Interviewer: The target is a bacterial flavin reductase, with the sequence MKRTPITFSQLKAQPFEIFNTGWFILSAGDFAKGEYNGMTISWGSFGTLWGKPFAMVVVRPQRHTLPFLDNGDSFTLSAFGPEHKDALKFFGSKSGAQFDKFKETGLIAEAAQSVAAPAIAEAELVIECRKTYADWMKPECFIDTKAIADWYPAKDFHKIVFGEVTAVSAVEKYWK

The starting binder is a nanobody, with the sequence EVQLVESGGGLVQAGGSLRLSCVASGIEISFHYLAWYRQPPGNERDWVATIYDDITEYADSVKGRFTVSRDNAKNTLYLQMNSLEPEDTATYYCWDAFDRIWGQGTLVTVSS

Computed backbone of the complex, before any changes:
């Protein structure tokens, strides 16, 4: 099925399931310049901040996609049907420094509707975002300090990145 | 029955090598945040190494001597330990942060 443009208010998704079980590919960079990268994520959120719809993602400092996310103004989140799970596993477990992940998986990067970061042709849902706020998680800001011991023994705290949702496209199951 | 089971420990002379395994059952640990910890006799558990996606990280005391890896097909986490020193004597545990579970441990004793 081909995605169609929808408004953010039409979007119907179960956020805990789509992130934790479905996963997204986070893409960043500039498609028109051929300078982009992507990685699978299972952590993030949607909501309303500053009167606008947002998506929030977290990225560890070692990920190859991070320089593309830092240097550009935008990112996209692409969700897929289950037939693409192996491609999602590849994007999650391999570094873009060593692999051209789009070539290796056969997923096709394409121009997004509203941002420079690429969309992915095979995705069932694409959420396009303009970055609005980013900062590193700081150890002194953790209230639940067990999270530091559990997830950050190497002190490789995630960068938190917010983006205002500027466009959404989806197949029918995400808006009917 | 979710379990992590370590094996491969034993007695080894200083300068020797051991390979530890941690086999998961009841869960799939592919793409999980996985780590090795060790508990020297009479001390607290210390972090040793982490593997998550394409990222590996090591405690300073083991860098260059230990290598963490995984085999997703066998649902197994490994720790290759080379150039062992008596200070490496400990019970070694694997940890899965997603499920918050520990293995039961495998004892490594390094004699001088």
């Amino acid at each position: 099925m081909k995605r169609t443009p929808i408004t953010f208010s039409q979007l119907k998704a179960q956020p805990f399931e789509i992130f934790n079980t479905g996963w997204f590919i986070l893409s960043a960079g500039d498609f028109a310049k051929g300078e982009y990268n992507g990685m699978t994520i299972s952590w993030g959120s949607f909501g309303t901040l500053w009167g606008k719809p947002f998506a929030m993602v977290v990225v560890r400092p070692q990920r190859h996609t991070l320089p593309f996310l830092d240097n550009g103004d935008s990112f996209t989140l692409s969700a897929f049907g289950p037939e693409h799970k192996d491609a999602l596993k590849f994007f999650g477990s391999k570094s873009g420094a060593q692999f051209d992940k789009f070539k290796e998986t056969g997923l096709i990067a394409e121009a997004a509707q509203s941002v420079a970061a690429p969309a992915i042709a095979e995705a069932e849902l694409v959420i396009e975002c303009r970055k609005t706020y980013a900062d590193w998680m700081k150890p002194e800001c953790f209230i639940d300090t067990k999270a530091i011991a559990d997830w950050y023994p190497a002190k490789d705290f995630h960068k938190i990145v917010f983006g205002e949702v500027t466009a959404v496209s989806a197949v029918e199951k995400y808006w009917k | 029955e979710v379990q992590l089971v370590e094996s491969g420990g034993g007695l080894v002379q200083a300068g020797g090598s051991l390979r530890l395994s941690c086999v998961a059952s009841g869960i799939e640990i592919s793409f999980h945040y996985l780590a090795w910890y060790r508990q020297p006799p009479g001390n607290e558990r210390d972090w040793v190494a982490t593997i998550y996606d394409d990222i590996t990280e090591y405690a300073d005391s083991v860098k260059g001597r230990f290598t963490v890896s995984r085999d997703n097909a066998k649902n197994t986490l490994y720790l290759q330990m080379n150039s062992l020193e008596p200070e490496d004597t400990a019970t070694y545990y694997c940890w899965d942060a997603f499920d918050r579970i520990w293995g039961q441990g495998t004892l490594v004793t390094v004699s001088s």

Where do they meet?

Designer: The nanobody covers the target's Arg60, Gln62 and Arg63, the stretch from Lys89 to Ser95, and a helix and loop around Asp150 and Trp151. Numbering is sequential along each chain, without an antibody scheme. All structures and binding changes here are computed, not measured.

Interviewer: The binder's Ser30, in CDR1, has no steady target contact. Would glutamate in its place likely compromise the hold?

Designer: Unlikely; the predicted hold tightens. Glu30 hydrogen-bonds to the target's Ser93, probably because the longer side chain can reach it. This becomes the working design.

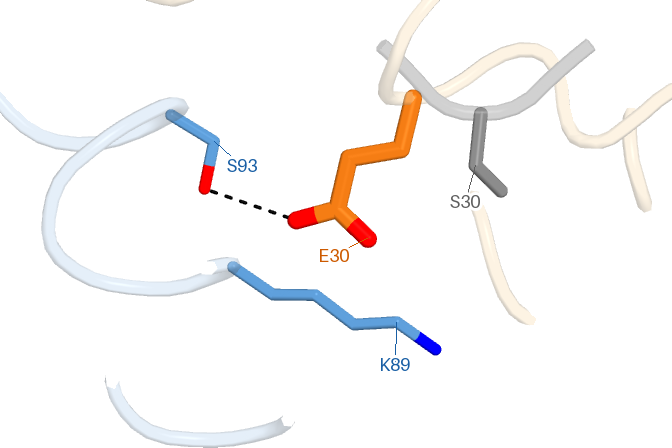
Glutamate in place of Ser30 near the target's Lys89 and Ser93, with the old side chain gray, the new one orange and target residues blue. Only one of the repeated predictions is pictured each time, with dashes for its possible hydrogen bonds; the text follows the consensus of the predictions, so the two can differ.

Interviewer: Asp53, in CDR2, touches the target's Gly92 and forms a salt bridge with Arg63. Is glycine there expected to increase affinity?

Designer: No; little change is expected, so Asp53 stays. Gly53 only grazes Gly92 and Ser93. The bridge may be dispensable because the binder's Asp54 also pairs with Arg63.

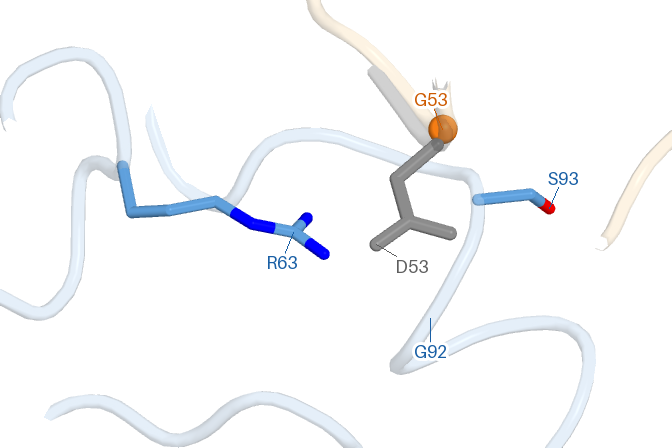
Glycine in place of Asp53, with the target's Arg63, Gly92 and Ser93.

Interviewer: Glu28, in CDR1, pairs with the target's Lys89. Does binding rise with asparagine in its place?

Designer: No, predicted binding falls sharply. Asn28 finds no steady partner, and Glu30 loses the target's Ser93. The charge pair may help position this loop.

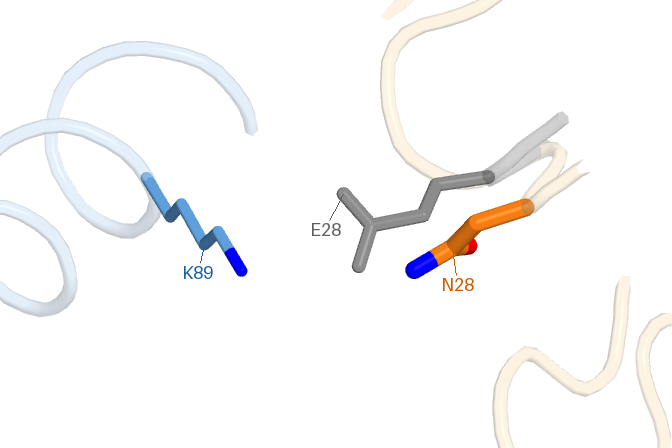
Asparagine in place of Glu28, with the target's Lys89.

Interviewer: Glu57, in CDR2, hydrogen-bonds to the target's Gln62 and rests against Ala154. Does glutamine improve on the working design?

Designer: No, modelled binding declines. Gln57 keeps the Ala154 contact but loses the hydrogen bond, which suggests that a carboxylate is the better partner for Gln62.

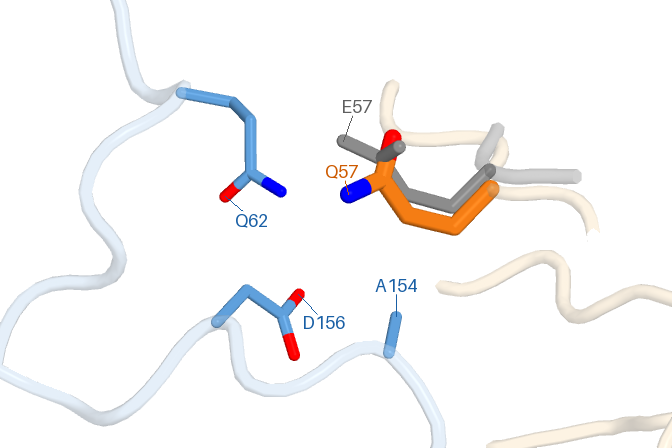
Glutamine in place of Glu57, with the target's Gln62, Ala154 and Asp156.

Interviewer: Tyr33, in CDR1, lies against the target's Arg60, Trp151 and Pro153 and hydrogen-bonds to the Trp151 backbone. Asp54 pairs with Arg63, touches Lys94 and hydrogen-bonds to Ser95. Would phenylalanine at 33 with glutamate at 54 compromise the hold?

Designer: Yes, severely, the prediction says. No reliable pose emerges. The lost hydroxyl, the longer acid or both could be responsible.

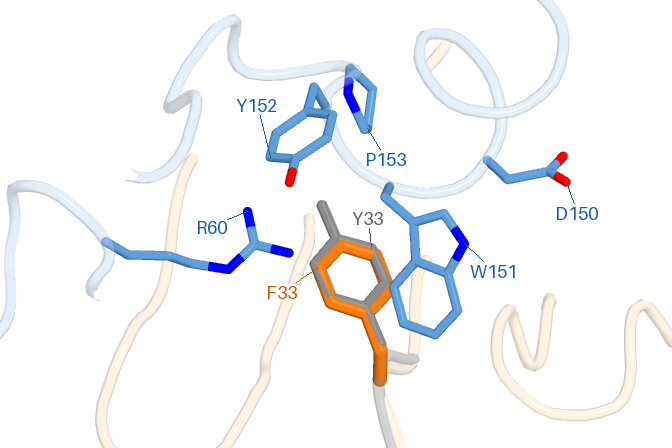
Phenylalanine in place of Tyr33, laid onto the earlier design's pose, near the target's Arg60, Trp151 and Pro153.

Interviewer: Is lysine in place of Tyr33 expected to increase affinity, together with valine in place of Thr50, a CDR2 residue that grazes the target's Pro153?

Designer: No; a large decrease is expected, and the pose is uncertain. Lysine would put a positive charge near the target's Arg60, but its effect cannot be separated from the valine's.

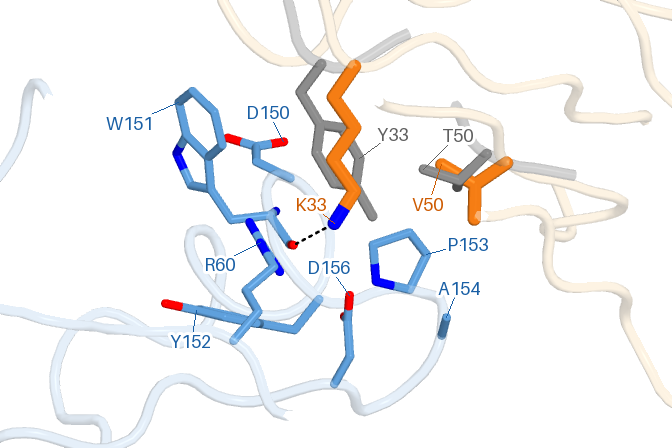
Lysine in place of Tyr33 and valine in place of Thr50, near the target's Arg60, Trp151 and Pro153.

Interviewer: Does binding rise with tryptophan in place of Tyr33, alone?

Designer: No, computed binding drops steeply, with no dependable pose. The double ring is probably too bulky for the space among the target's Arg60, Trp151 and Pro153.

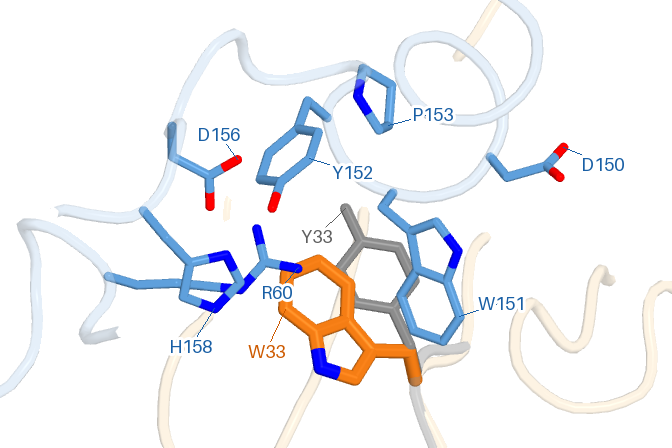
Tryptophan in place of Tyr33, laid onto the earlier design's pose, near the target's Arg60, Trp151 and Pro153.

Interviewer: Arg100, in CDR3, forms a salt bridge with the target's Asp150. How does phenylalanine there, with glutamine in place of Glu57, compare with the working design?

Designer: Predicted binding declines greatly, and the binder cannot be placed with confidence. Gln57 was unfavorable alone, and losing the Asp150 bridge plausibly adds to the cost.

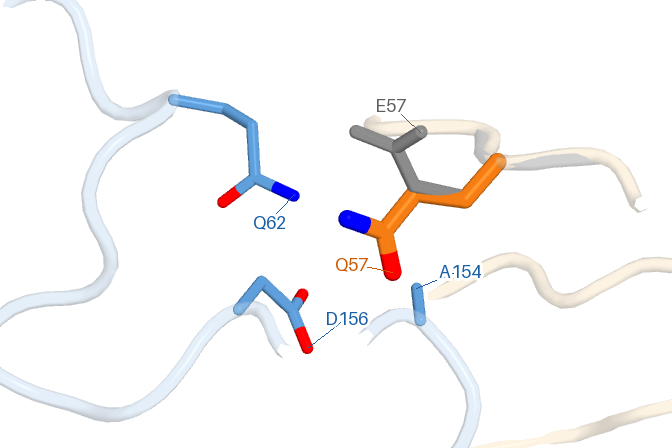
Glutamine in place of Glu57, laid onto the earlier design's pose, with the target's Gln62, Ala154 and Asp156.

Interviewer: Phe98, in CDR3, sits against the target's Trp43 and Trp151. Would glutamine there compromise the hold?

Designer: Unlikely; the modelled hold tightens. Gln98 keeps Trp151 and gives up Trp43, so the contacts don't explain the gain. The working design now carries Glu30 and Gln98.

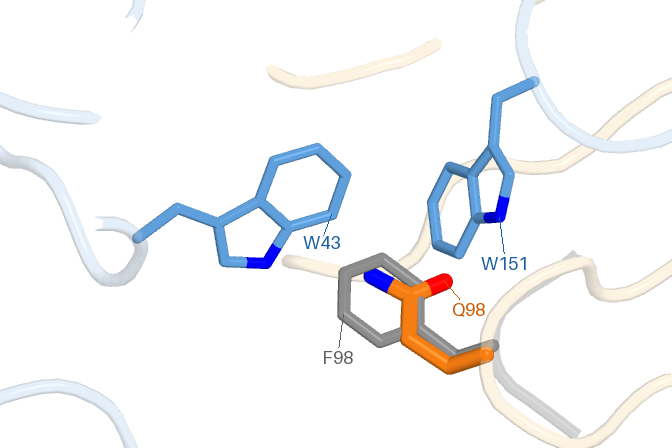
Glutamine in place of Phe98, with the target's Trp43 and Trp151.

Interviewer: Is leucine in place of Tyr33, with asparagine in place of Asp54, expected to increase affinity?

Designer: No; a large decrease is expected. Leu33 touches only the target's Trp151, Asn54 merely brushes its surroundings, and the binder's Ile55 loses Arg60. Leucine may fill the ring's space poorly, though the Asp54 salt bridge goes too.

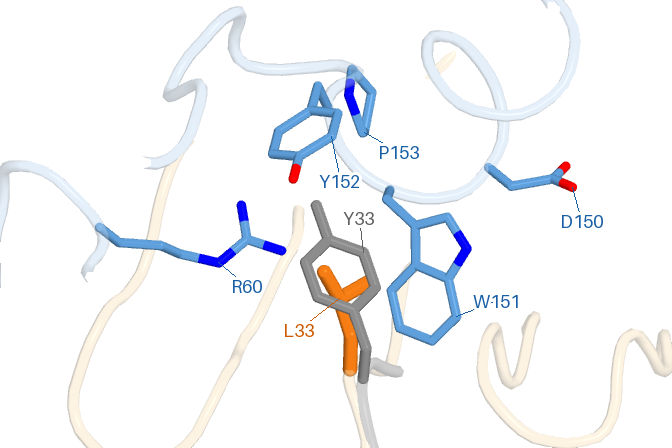
Leucine in place of Tyr33, near the target's Arg60, Trp151 and Pro153.

Interviewer: Does binding rise with phenylalanine in place of Tyr33, on its own?

Designer: No, predicted binding stays about flat, and tyrosine remains. Phe33 keeps the packing against the target's Arg60, Trp151 and Pro153 without the hydrogen bond, so the ring seems to matter most. The earlier loss with Glu54 probably came from that glutamate or the combination.

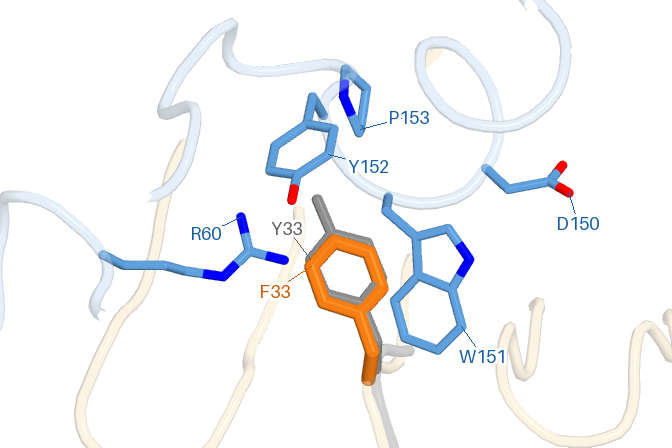
Phenylalanine in place of Tyr33, near the target's Arg60, Trp151 and Pro153.

Interviewer: Asp53 pairs with the target's Arg63, and Glu57 bonds to Gln62. Do glutamate at 53 and arginine at 57 improve on the working design?

Designer: No, computed binding declines steeply. Glu53 keeps the salt bridge and adds a Ser93 contact, while Arg57 loses Gln62. A positive charge near the target's arginines is the likelier cause, but neither replacement is isolated.

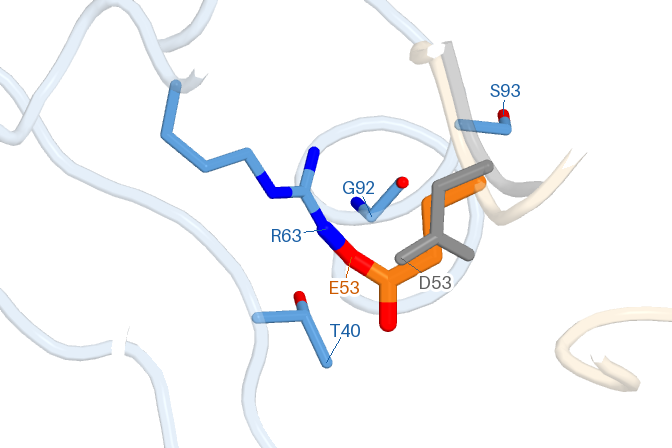
Glutamate in place of Asp53, with the target's Arg63, Gly92 and Ser93.

Interviewer: In CDR2, Tyr52 leans on the target's Arg60, and Thr56 has no steady contact. Would glutamate at 52 with isoleucine at 56 compromise the hold?

Designer: Unlikely; the predicted hold tightens. Glu52 forms a salt bridge with Arg60, Ile56 has no steady partner, and Asp54 slips away from the target's Lys94. The new charge pair is a plausible reason, though isoleucine may contribute. Both join the working design.

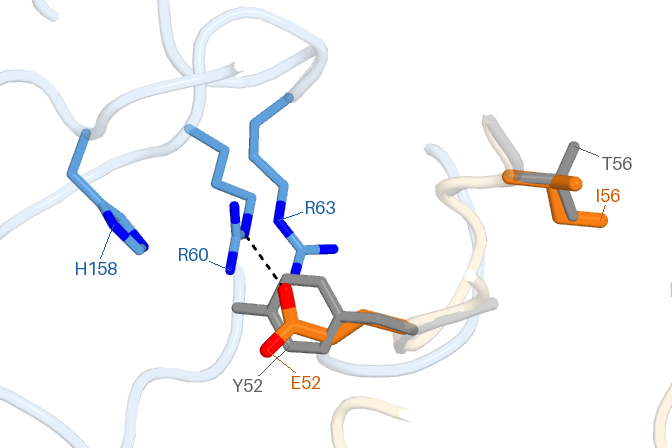
Glutamate in place of Tyr52 and isoleucine in place of Thr56, with the target's Arg60 and Arg63.

Interviewer: Tyr33 still has its packing and backbone hydrogen bond. In this setting, is phenylalanine expected to increase affinity?

Designer: No; essentially no change is expected, so Tyr33 stays. The ring keeps its partners, and the binder's Thr50 settles against the target's Pro153. Again the hydroxyl looks optional.

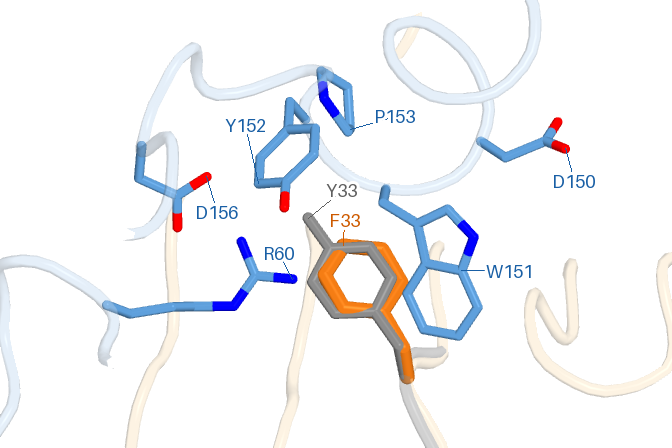
Phenylalanine in place of Tyr33, with the target's Arg60, Trp151 and Pro153.

Interviewer: Asp54 pairs with the target's Arg63, and Arg100 with Asp150. Does binding rise with leucine at 54 and phenylalanine at 100?

Designer: No, modelled binding falls a long way. Leu54 lies along the target's Ser93 to Ser95, and Phe100 only skims Lys146 and Asp150. The binder's Trp95 also loses its hydrogen bond to the Asp150 backbone. Although Glu28 regains Lys89, hydrophobic side chains apparently suit one or both of these polar spots poorly.

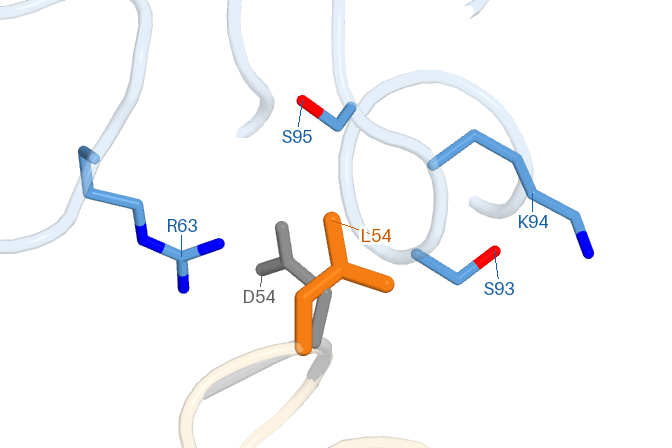
Leucine in place of Asp54, with the target's Arg63, Ser93, Lys94 and Ser95.

Interviewer: Ala97, in CDR3, touches the target's Trp151. How does valine there, with glutamine in place of Asp54, compare with the working design?

Designer: Predicted binding declines. Gln54 keeps the target's Ser95 but loses Arg63, and Val97 adds Asp150. The binder's Glu28 and Glu30 regain their partners, yet Phe31 loses Gly92, Tyr33 loses Pro153, and Trp95 loses its backbone bond. Either larger side chain might be nudging the binder aside.

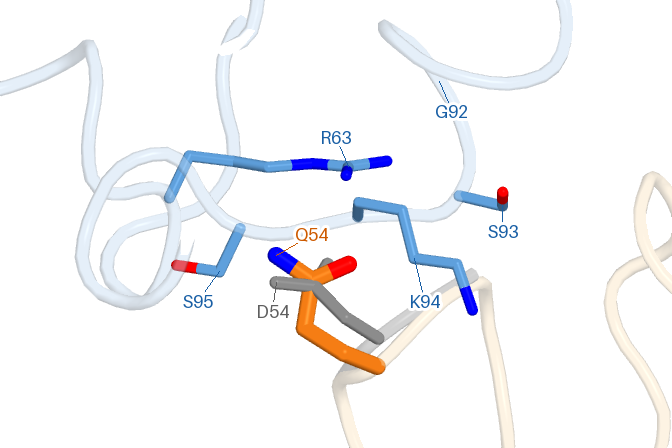
Glutamine in place of Asp54, near the target's Arg63 and Ser95.

Interviewer: Would asparagine in place of Asp54, alone, compromise the hold?

Designer: Unlikely; the computed hold stays about the same, and Asp54 is kept. Asn54 retains the target's Ser95 without the salt bridge, and the binder's Arg100 comes close to the like-charged Lys146. Size may matter more than charge at 54, which also points to leucine in the earlier Leu33 and Asn54 variant.

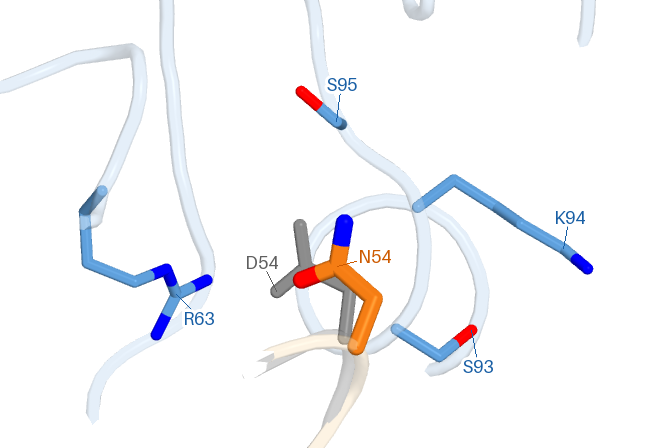
Asparagine in place of Asp54, near the target's Arg63 and Ser95.

Interviewer: Ile55, in CDR2, nestles against the target's Arg60, Gln62 and Arg63. Is phenylalanine there expected to increase affinity?

Designer: No; a decrease is expected. Phe55 loses Arg60, and the binder's Asp54 gives up its Arg63 bridge while Glu52 gains one. Arg100 again nears the target's Lys146. The bulkier ring probably disturbs the fit around the arginines.

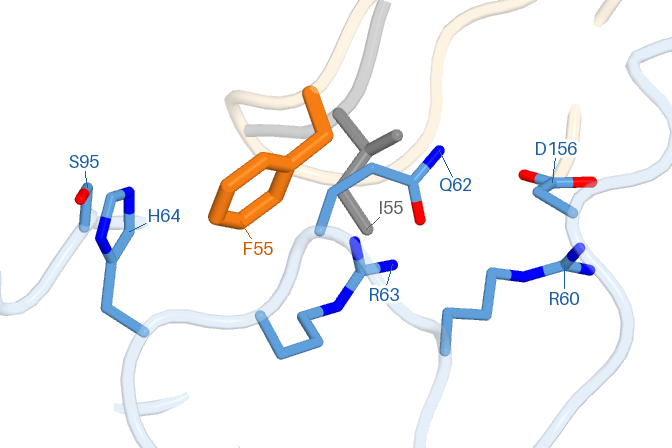
Phenylalanine in place of Ile55, with the target's Arg60, Gln62 and Arg63.

Interviewer: Which design comes out best overall?

Designer: The one carrying Glu30, Glu52, Ile56 and Gln98. It is predicted to bind far better than the start, with a confidently modelled interface. Its sequence is EVQLVESGGGLVQAGGSLRLSCVASGIEIEFHYLAWYRQPPGNERDWVATIEDDIIEYADSVKGRFTVSRDNAKNTLYLQMNSLEPEDTATYYCWDAQDRIWGQGTLVTVSS

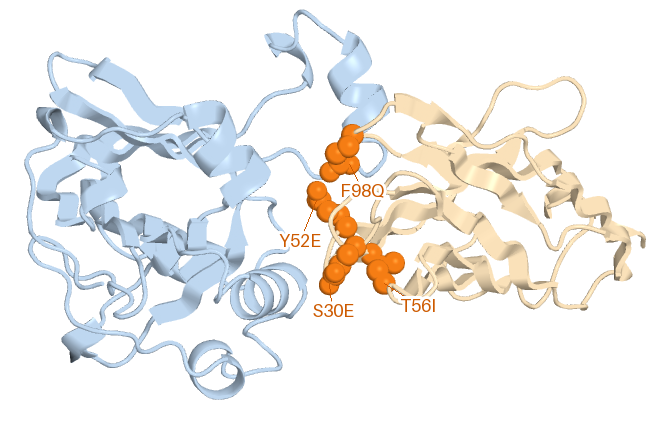
The final complex, with the target pale blue, the binder pale orange and the changed side chains as orange spheres.

Interviewer: What does this target want from a binder?

Designer: The predictions favor an acidic CDR2 facing the target's Arg60, Gln62 and Arg63, with glutamates at 52 and 57 and a compact isoleucine at 55. The charge at either 53 or 54 can be spared, but 54 seems to prefer a short polar side chain. In CDR1 they favor tyrosine or phenylalanine at 33, and glutamates at 28 and 30 toward the target's Lys89 and Ser93, although those glutamate contacts come and go.

Around the target's Asp150 and Trp151, they favor glutamine at 98 and keeping Ala97 and Arg100, though the last two were only changed alongside other residues. The binder's Phe31, Tyr37, Trp47 and Trp95 also line the interface but were never varied. The predictions argue against tryptophan at 33 and phenylalanine at 55 and, less directly, against non-aromatic residues at 33, positive charges near the target's arginines and hydrophobic replacements at 54 and 100.